# Editing an antibody against a MarR family regulator

The surface this antibody covers is mostly helical, formed by stretches near both ends of the target chain and edged by loops. It mixes hydrophobic patches with polar and charged side chains. The target is a MarR family winged helix-turn-helix transcriptional regulator from Ferrimonas, possibly a single domain of it, and the binder is an antibody Fv. All structures and binding changes here are computed predictions, not laboratory measurements.

Target sequence: MELLRLEKLAQTAKHFDLELNINQLWAFIMVCRNEGISSSELMQQTGLTKATASRALRLLADKVDPHRDGYHMIELRHDPKDYRVRRAYLTTKGLEVRSALEQAMQ

Starting design: VH: EVQLVESGGGLVQPGGSLRLSCAASGFTVSESALVWVRQAPGKGLEWVAFILGVNDLIYYADTMKGRFTISRDNSKNTLYLQMNSLRAEDTAVYYCTRQDLKRETTDVWGQGTLVTVSS VL: DIQMTQSPSSLSASVGDRVTITCSASSSVESVYWYQQKPGKSPKPWIYRTSNLESGVPSRFSGSGSGTDFTLTISSLQPEDFATYYCQHKYDFRQTFGQGTKVEIK

Here is the predicted structure of the unmutated complex.
């Protein structure tokens, strides 16, 4: 068991000032693994409720609410074929966080 | 006070090697994103290399073609740039810098150390 | 790789003039960063994420743009603004600088 890799993961996240709960981390990893994942696909693949998935995505995006910034790690875009579907993509910062976390697991 | 101080520059012949050092104070290299940037005389800024101190994520500019190696020594709180197979076009002032992970700006710059590659 | 091209390469202007520097990316980028460098000195961070002024930067400076075209504007040029200004793009910790714009006071 490589507990040192898990420690490096936590240290790396701390350097980006990330205070994510498990569901929020899980949501971010799902976007990293499948850029363009829809909110509904995220819910289906994780079992997260609509409310929990929505809060996690807002925390990872630009705004938690109209008054508070999120982490700016993802961008939510409308699907061009179905405007009601939103798909999650990594921002430049999100890609840097992904690269740093992946290095920690090496 | 947060500082970066480069050293190790000088005159070297083409094909030679040189190791630059960058001493950090006021913060730790093991908890920082550190970058080498160079500037040829009268020219603009050029990125050279990056290291993330916490886990050694490393990237190089393509123009270095495996000739340069970035590294660190946590016990000395020091960043290094090993430069091999030096060419005339590597003549530049080399800056040791820190990248802020929140704003993603290069917020701390050393004074630079001049490397001159000529016969 | 994305190339950053600044225009003009140099300019001369009088105190009080409005000065605009452009930075064009070879393809669409999320944001750019600006640095000021005075002769014989190290560069200083000046504007981050396109439009945000660093601490201590006078309000006469502003940044704007999106896609491929970005600008740095000085609304009323002052003698202390004599410097070279660099734009920068970042992607996955990799950096690309523009060639710089030298601003001279007449």

The prefixes H: and L: mark the binder's heavy and light chains, and target residues have none. Numbering is sequential along each chain. Each mutant is compared with the parent sequence, the best design up to that point.

## H:V54W + L:D92N

H:Val54 lies against Gln11, Thr12 and His15, its backbone hydrogen-bonded to Lys8, while L:Asp92 touches Leu95 and bonds to Ser99. What do a large ring and a neutral amide do here?

The result is a predicted gain, and this mutant becomes the parent sequence. H:Trp54 gives up the Lys8 bond but reaches Phe16 and hydrogen-bonds to Thr12. L:Asn92 keeps the old contacts. Broader packing may help, as may removing a negative charge near Glu96.

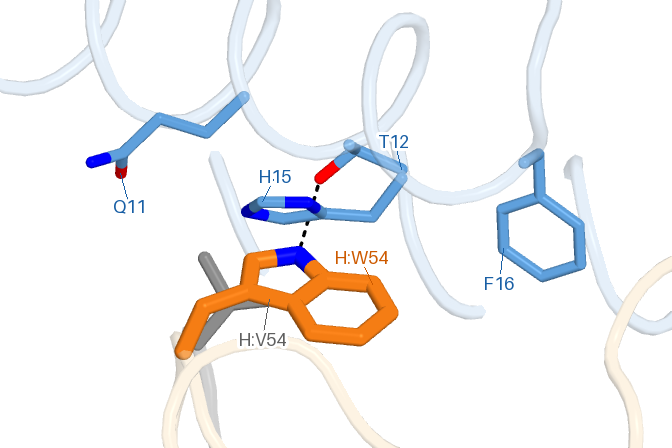
H:V54W beside Gln11, Thr12, His15 and Phe16, with the old side chain gray, the new one orange and target residues blue. Here and below, any dashes link polar atoms that lie close in one sampled model; a bond that most other predictions lack is treated as absent in the text.

## H:N55Q + H:K102R

H:Asn55 bonds to the Ala100 backbone and touches Gln103, and H:Lys102 forms a salt bridge with Asp17. What if both grow longer?

The pair is predicted to destabilize the complex greatly. The binder adopts another pose, with H:Gln55 at His15, Phe16 and Asp17, and H:Arg102 paired with Glu35. Either edit could be responsible.

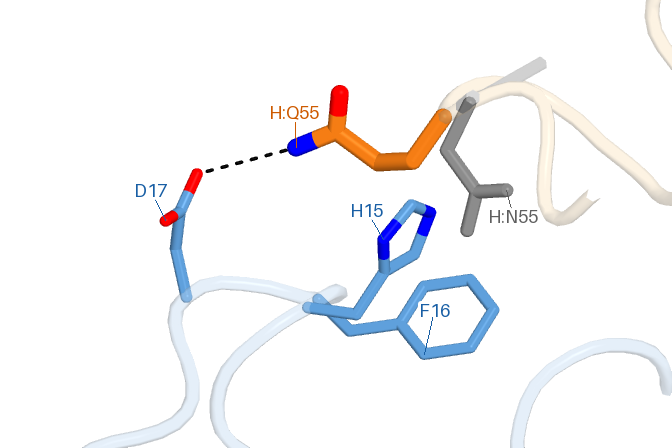
H:N55Q with His15, Phe16 and Asp17, the old binder superimposed on the new pose.

## H:L52W + H:L101A

H:Leu52 grazes Ala100, while H:Leu101 rests on His15 and Phe16. Can one grow as the other shrinks?

A large loss is predicted, and no reliable binding arrangement emerges. Tryptophan may crowd the helix, or alanine may leave the target's rings uncovered.

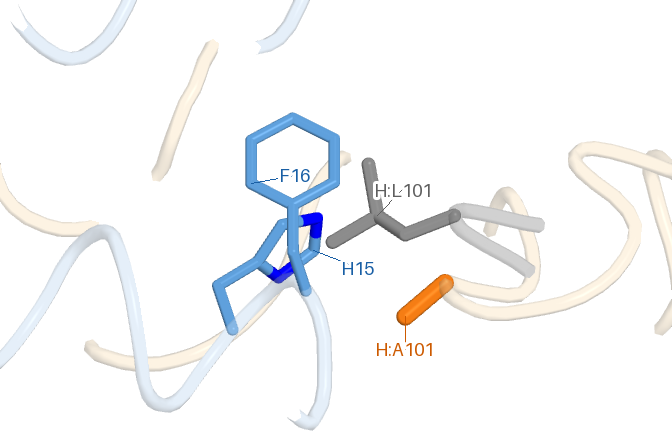
H:L101A near His15 and Phe16.

## H:K102R

How does arginine fare on its own in place of H:Lys102, the partner of Asp17?

It is expected to reduce affinity. The pose again shifts, and H:Arg102 pairs with Glu35, touching Leu95 and approaching the like-charged Arg98. Positive charge alone seems insufficient, perhaps because the broad guanidinium group fits poorly by Asp17.

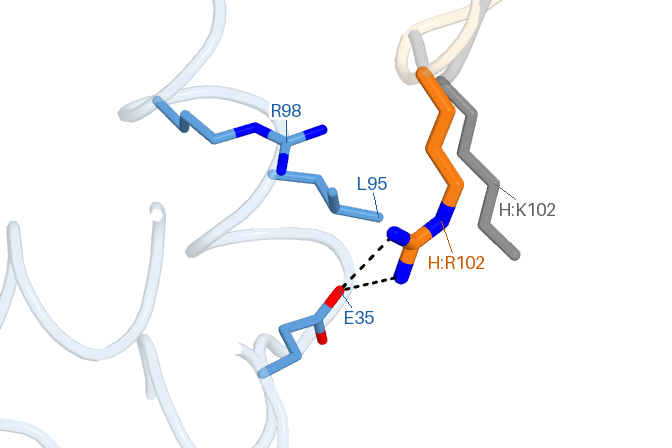
H:K102R with Glu35, Leu95 and Arg98, the old binder superimposed on the new pose.

## L:F93Y

L:Phe93 nestles against Phe16 and Glu96, with a backbone hydrogen bond to the latter. What does an added hydroxyl do?

It is predicted to be highly damaging, leaving the binder's placement uncertain. The ring probably occupies a snug site with no room or partner for a polar tip.

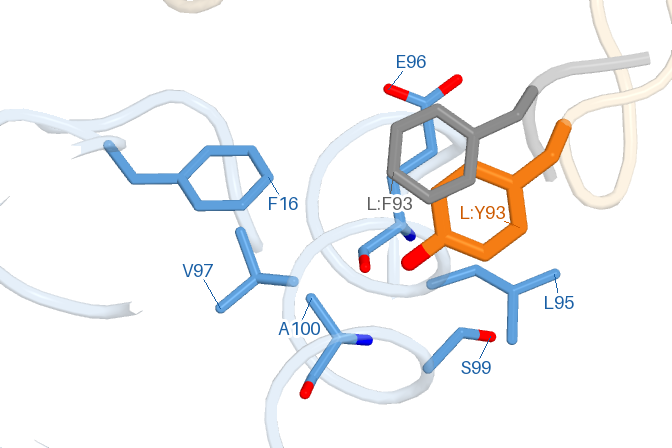
L:F93Y overlaid on the earlier design's pose, among Phe16, Leu95, Glu96, Ser99 and Ala100.

## H:D56L + L:R49G

H:Asp56 only brushes Gln103, and L:Arg49 leans on His72. How much do these charged residues matter?

Replacing both is computed to be very unfavorable. H:Leu56 remains marginal and L:Gly49 loses the target. H:Trp54 also leaves Phe16 and H:Glu104 leaves Lys93, suggesting a disturbance that spreads beyond the edited sites.

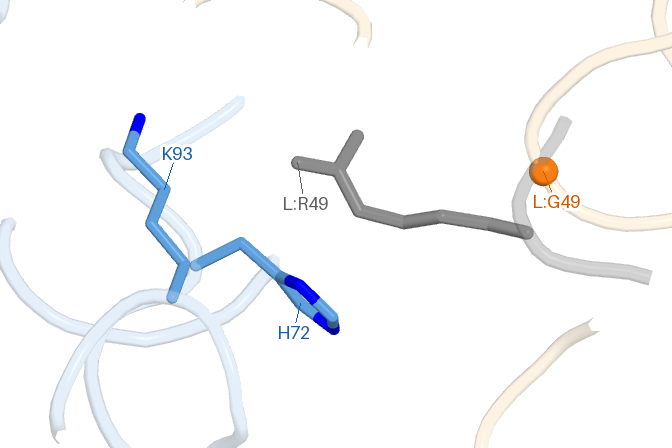
L:R49G near His72 and Lys93.

## H:E31T + H:L57M

H:Glu31 touches His15, and H:Leu57 lies across Ser99 and Gln103. What happens with a short polar residue at the first site and a flexible hydrophobic one at the second?

The mutant shows a large predicted loss. Yet H:Thr31 still touches His15, and H:Met57 even adds Ala100, so the contacts do not explain it.

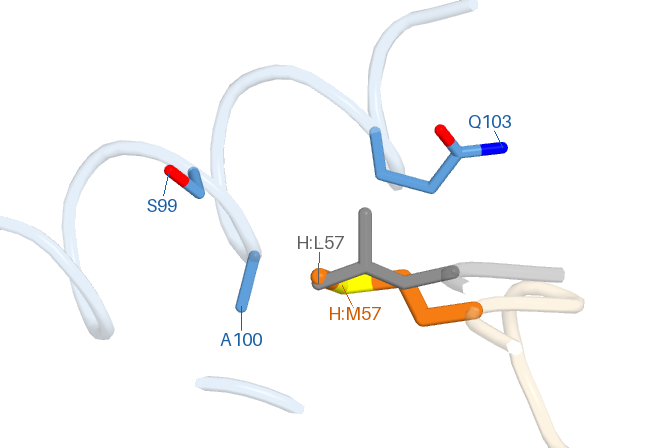
H:L57M beside Ser99, Ala100 and Gln103.

## H:Y59K

H:Tyr59 scarcely reaches Ser99. Does swapping its ring for a charge make a difference?

The edit is predicted to be tolerated, with no clear benefit, and the parent sequence stays. H:Lys59 has no lasting target contact, although L:Asn92 gains a backbone bond to Glu96. The position appears peripheral.

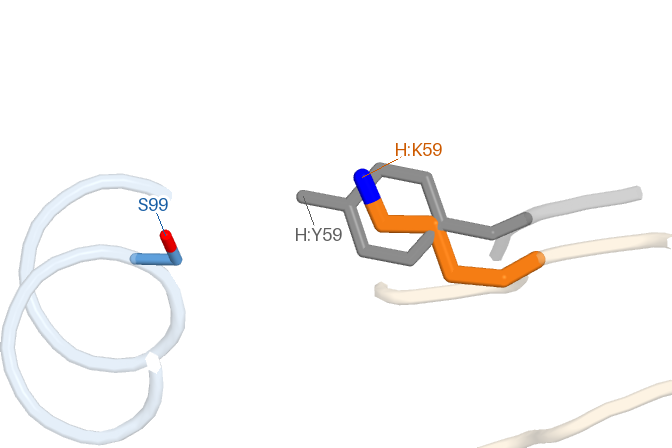
H:Y59K near Ser99.

## L:K90R

L:Lys90 makes only glancing contact with Thr92. How does arginine compare here?

It is expected to enhance affinity and joins the parent sequence. L:Arg90 lightly touches both Thr92 and Glu96. Such faint contacts explain little, but bringing positive charge toward Glu96 plausibly helps.

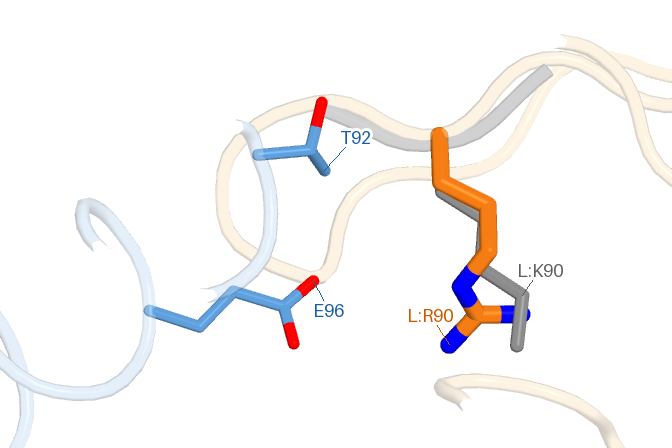
L:K90R near Thr92 and Glu96.

## H:L57Q

H:Leu57 sits against the polar Ser99 and Gln103. Would a polar side chain suit them?

Glutamine is predicted to destabilize the complex severely, and no dependable pose is found. Despite its polar neighbors, this site probably relies on hydrophobic packing against the helix.

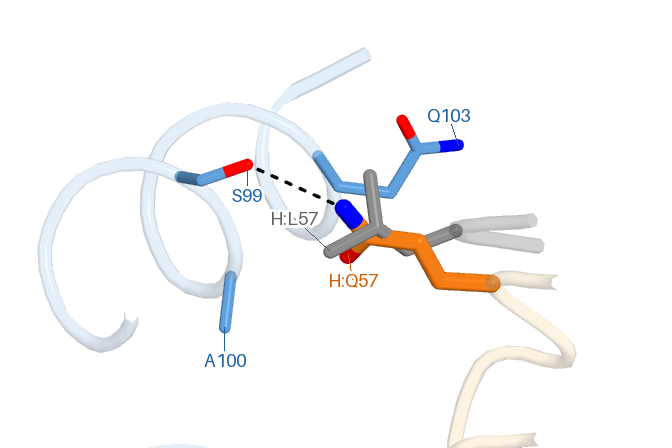
H:L57Q beside Ser99, Ala100 and Gln103.

## H:Y59F + L:F93Y

H:Tyr59 skims Ser99, while L:Phe93 contacts Phe16 and Glu96. What if one ring loses a hydroxyl and the other gains one?

A large predicted loss follows, again without a trustworthy pose. L:F93Y does the same alone, so it is the likely cause.

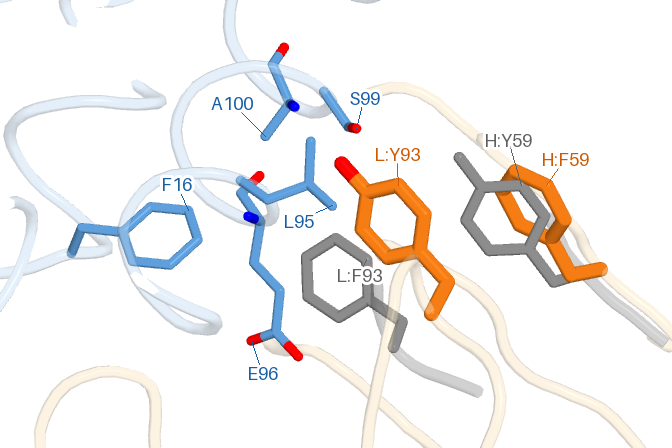
L:F93Y and H:Y59F overlaid on the earlier design's pose, with Phe16, Leu95, Glu96, Ser99 and Ala100.

## H:L101K

H:Leu101 covers His15 and Phe16, next to the acidic Asp17. How does a positive charge fare there?

It is computed to be unfavorable. H:Lys101 keeps His15, but both it and H:Trp54 lose Phe16. A new salt bridge between H:Glu104 and Lys93 does not compensate, suggesting that hydrophobic cover of Phe16 matters more.

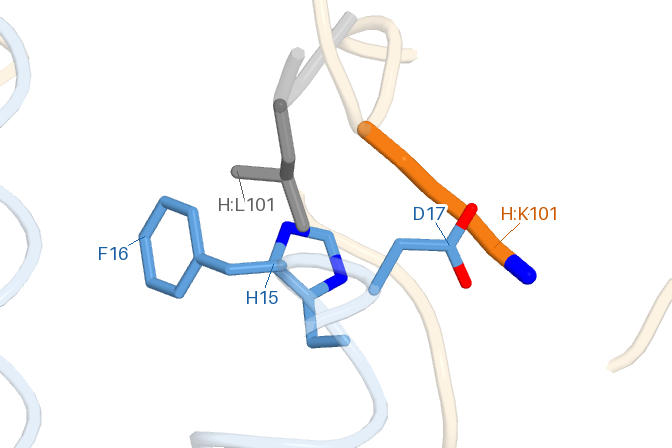
H:L101K near His15, Phe16 and Asp17.

## H:N55Q + H:E104Q

H:Asn55 touches Gln103, and H:Glu104 lies against Lys93, close to the like-charged Glu96. What does glutamine do at both sites?

The pair is predicted to be advantageous and is carried into the parent sequence. H:Gln55 hydrogen-bonds to Thr12 and the Ala100 backbone, linking the helices. H:Gln104 keeps Lys93 and bonds to Thr92. Nearby, H:Leu57 moves from Ser99 to Ala100, and H:Trp54 leaves Phe16.

The new bonds and relief of repulsion from Glu96 may both contribute. H:N55Q is evidently not harmful in every setting, which points to H:K102R in their earlier pairing.

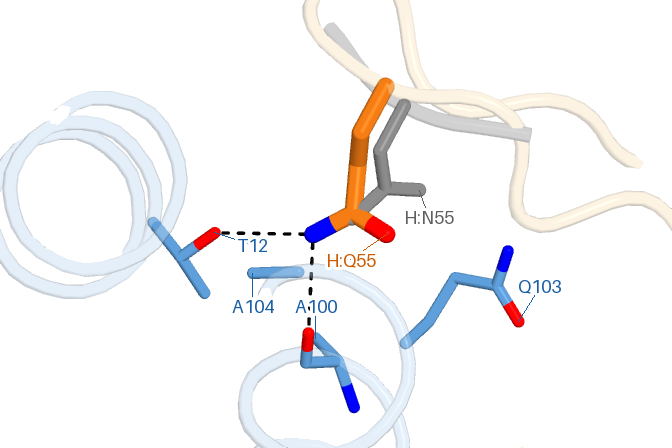
H:N55Q among Thr12, Ala100, Gln103 and Ala104.

## H:Q99Y + H:T106S

H:Gln99 hardly meets Glu96, and H:Thr106 has no consistent target contact. What comes of a longer reach at the first and a trim at the second?

Predicted affinity is essentially unchanged, so the parent sequence stands. H:Tyr99 presses against Glu96 and hydrogen-bonds to it, while H:Ser106 stays clear. The new bond may merely replace one with water.

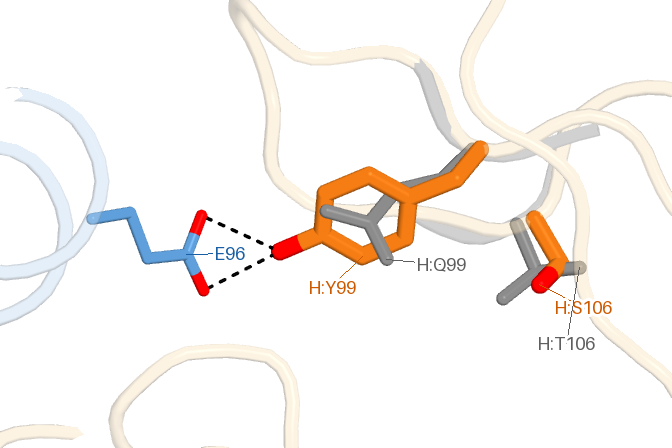
H:Q99Y and H:T106S, shown with Glu96.

## H:L57V + L:F93M

H:Leu57 now spans Ala100 and Gln103, and L:Phe93 still meets Phe16 and Glu96. Can other hydrophobic residues stand in?

Together they are expected to reduce affinity sharply. H:Val57 loses Ala100 and L:Met93 loses Phe16, though each keeps its other partner. Shape seems to matter as well as hydrophobicity, but the effects cannot be separated.

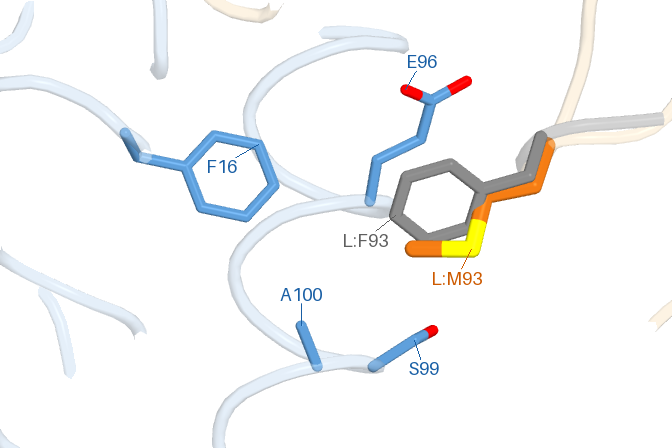
L:F93M among Phe16, Glu96, Ser99 and Ala100.

## H:W54I + H:K102N

H:Trp54 covers Gln11, Thr12 and His15, while H:Lys102 pairs with Asp17 and bonds to Lys93 through its backbone. How do smaller residues compare?

The outcome is a predicted loss. H:Ile54 no longer reaches Thr12, and H:Asn102 hydrogen-bonds to Asp17 and Lys93 but cannot form a salt bridge. Either sacrifice could account for it.

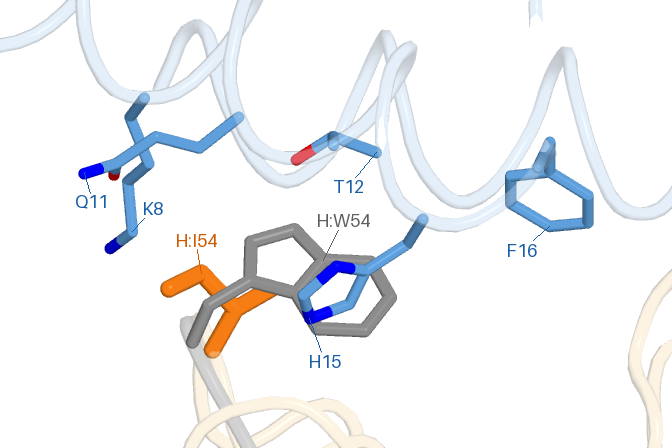
H:W54I near Lys8, Gln11, Thr12, His15 and Phe16.

## H:Q99Y + H:D100S

H:Gln99 is at the fringe of Glu96, and H:Asp100 makes no regular target contact. What if tyrosine arrives as this charge is removed?

The mutant is computed to be about neutral and is not kept. H:Tyr99 again bonds to Glu96, H:Ser100 stays off the target, and H:Lys102 packs less closely with Asp17. An added bond does not guarantee a predicted gain.

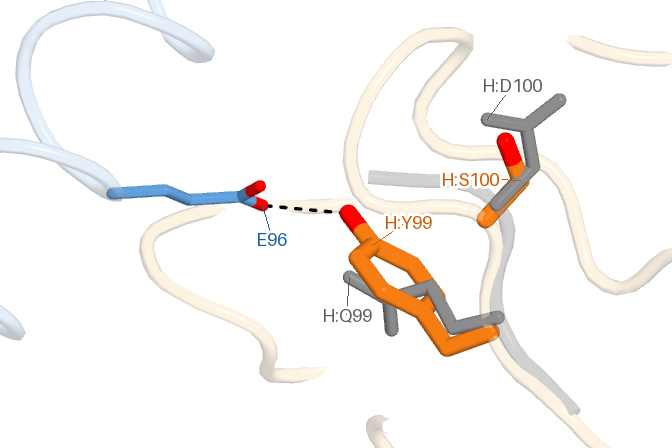
H:Q99Y and H:D100S, shown with Glu96.

## H:Q99Y + H:K102R

H:Gln99 barely reaches Glu96, whereas H:Lys102 engages Asp17 and Lys93. How do tyrosine and arginine combine?

They are predicted to be severely damaging, with no credible pose. H:Q99Y is tolerated in other mutants and H:K102R is unfavorable alone, so arginine is the likelier cause.

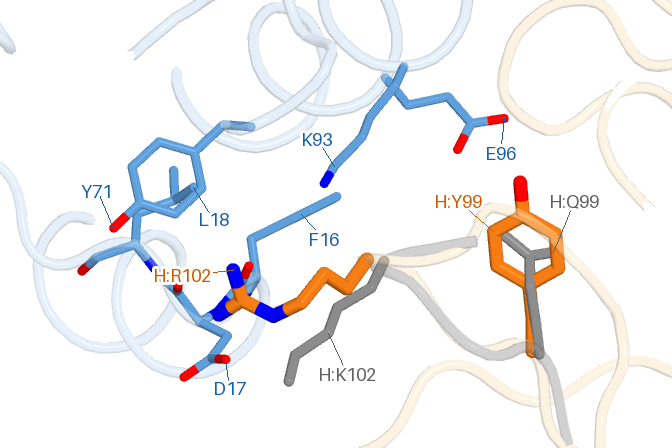
H:K102R and H:Q99Y overlaid on the earlier design's pose, with Phe16, Asp17, Leu18, Tyr71, Lys93 and Glu96.

## What this target wants

The best design carries H:V54W + H:N55Q + H:E104Q + L:K90R + L:D92N. It shows a large predicted gain over the start, and its interface is modelled with confidence.

Final design: VH: EVQLVESGGGLVQPGGSLRLSCAASGFTVSESALVWVRQAPGKGLEWVAFILGWQDLIYYADTMKGRFTISRDNSKNTLYLQMNSLRAEDTAVYYCTRQDLKRQTTDVWGQGTLVTVSS VL: DIQMTQSPSSLSASVGDRVTITCSASSSVESVYWYQQKPGKSPKPWIYRTSNLESGVPSRFSGSGSGTDFTLTISSLQPEDFATYYCQHRYNFRQTFGQGTKVEIK

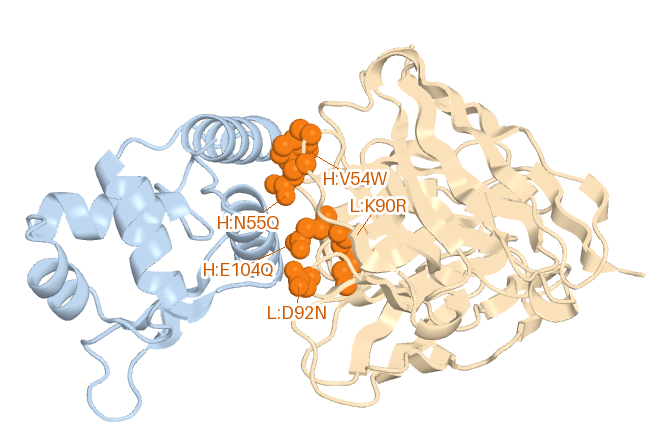
The final complex, with the target pale blue, the binder pale orange and side chains that differ from the start as orange spheres.

The predictions favor hydrophobic cover of Phe16 by L:Phe93 and H:Leu101, and of Ala100 and Gln103 by H:Leu57. Along the first helix they favor the broad ring of H:Trp54, with H:Gln55 bridging Thr12 and Ala100, though each arrives alongside another edit.

Asp17 appears best served by H:Lys102. Around Glu96, positive or neutral groups are favored: L:Arg90 forms a salt bridge with it in the final model, while L:Asn92 and H:Gln104 replace acids and bond to Ser99 and Thr92, respectively. L:Glu30 also holds Thr92 and L:Tyr91 covers Leu95, but neither is tested.

The edits to avoid, by these predictions, are tyrosine at L:93, arginine at H:102, glutamine at H:57 and lysine at H:101. Even conservative swaps can be costly at these closely fitted sites, whereas edits at the margins, such as H:Y59K and H:Q99Y, appear to change little.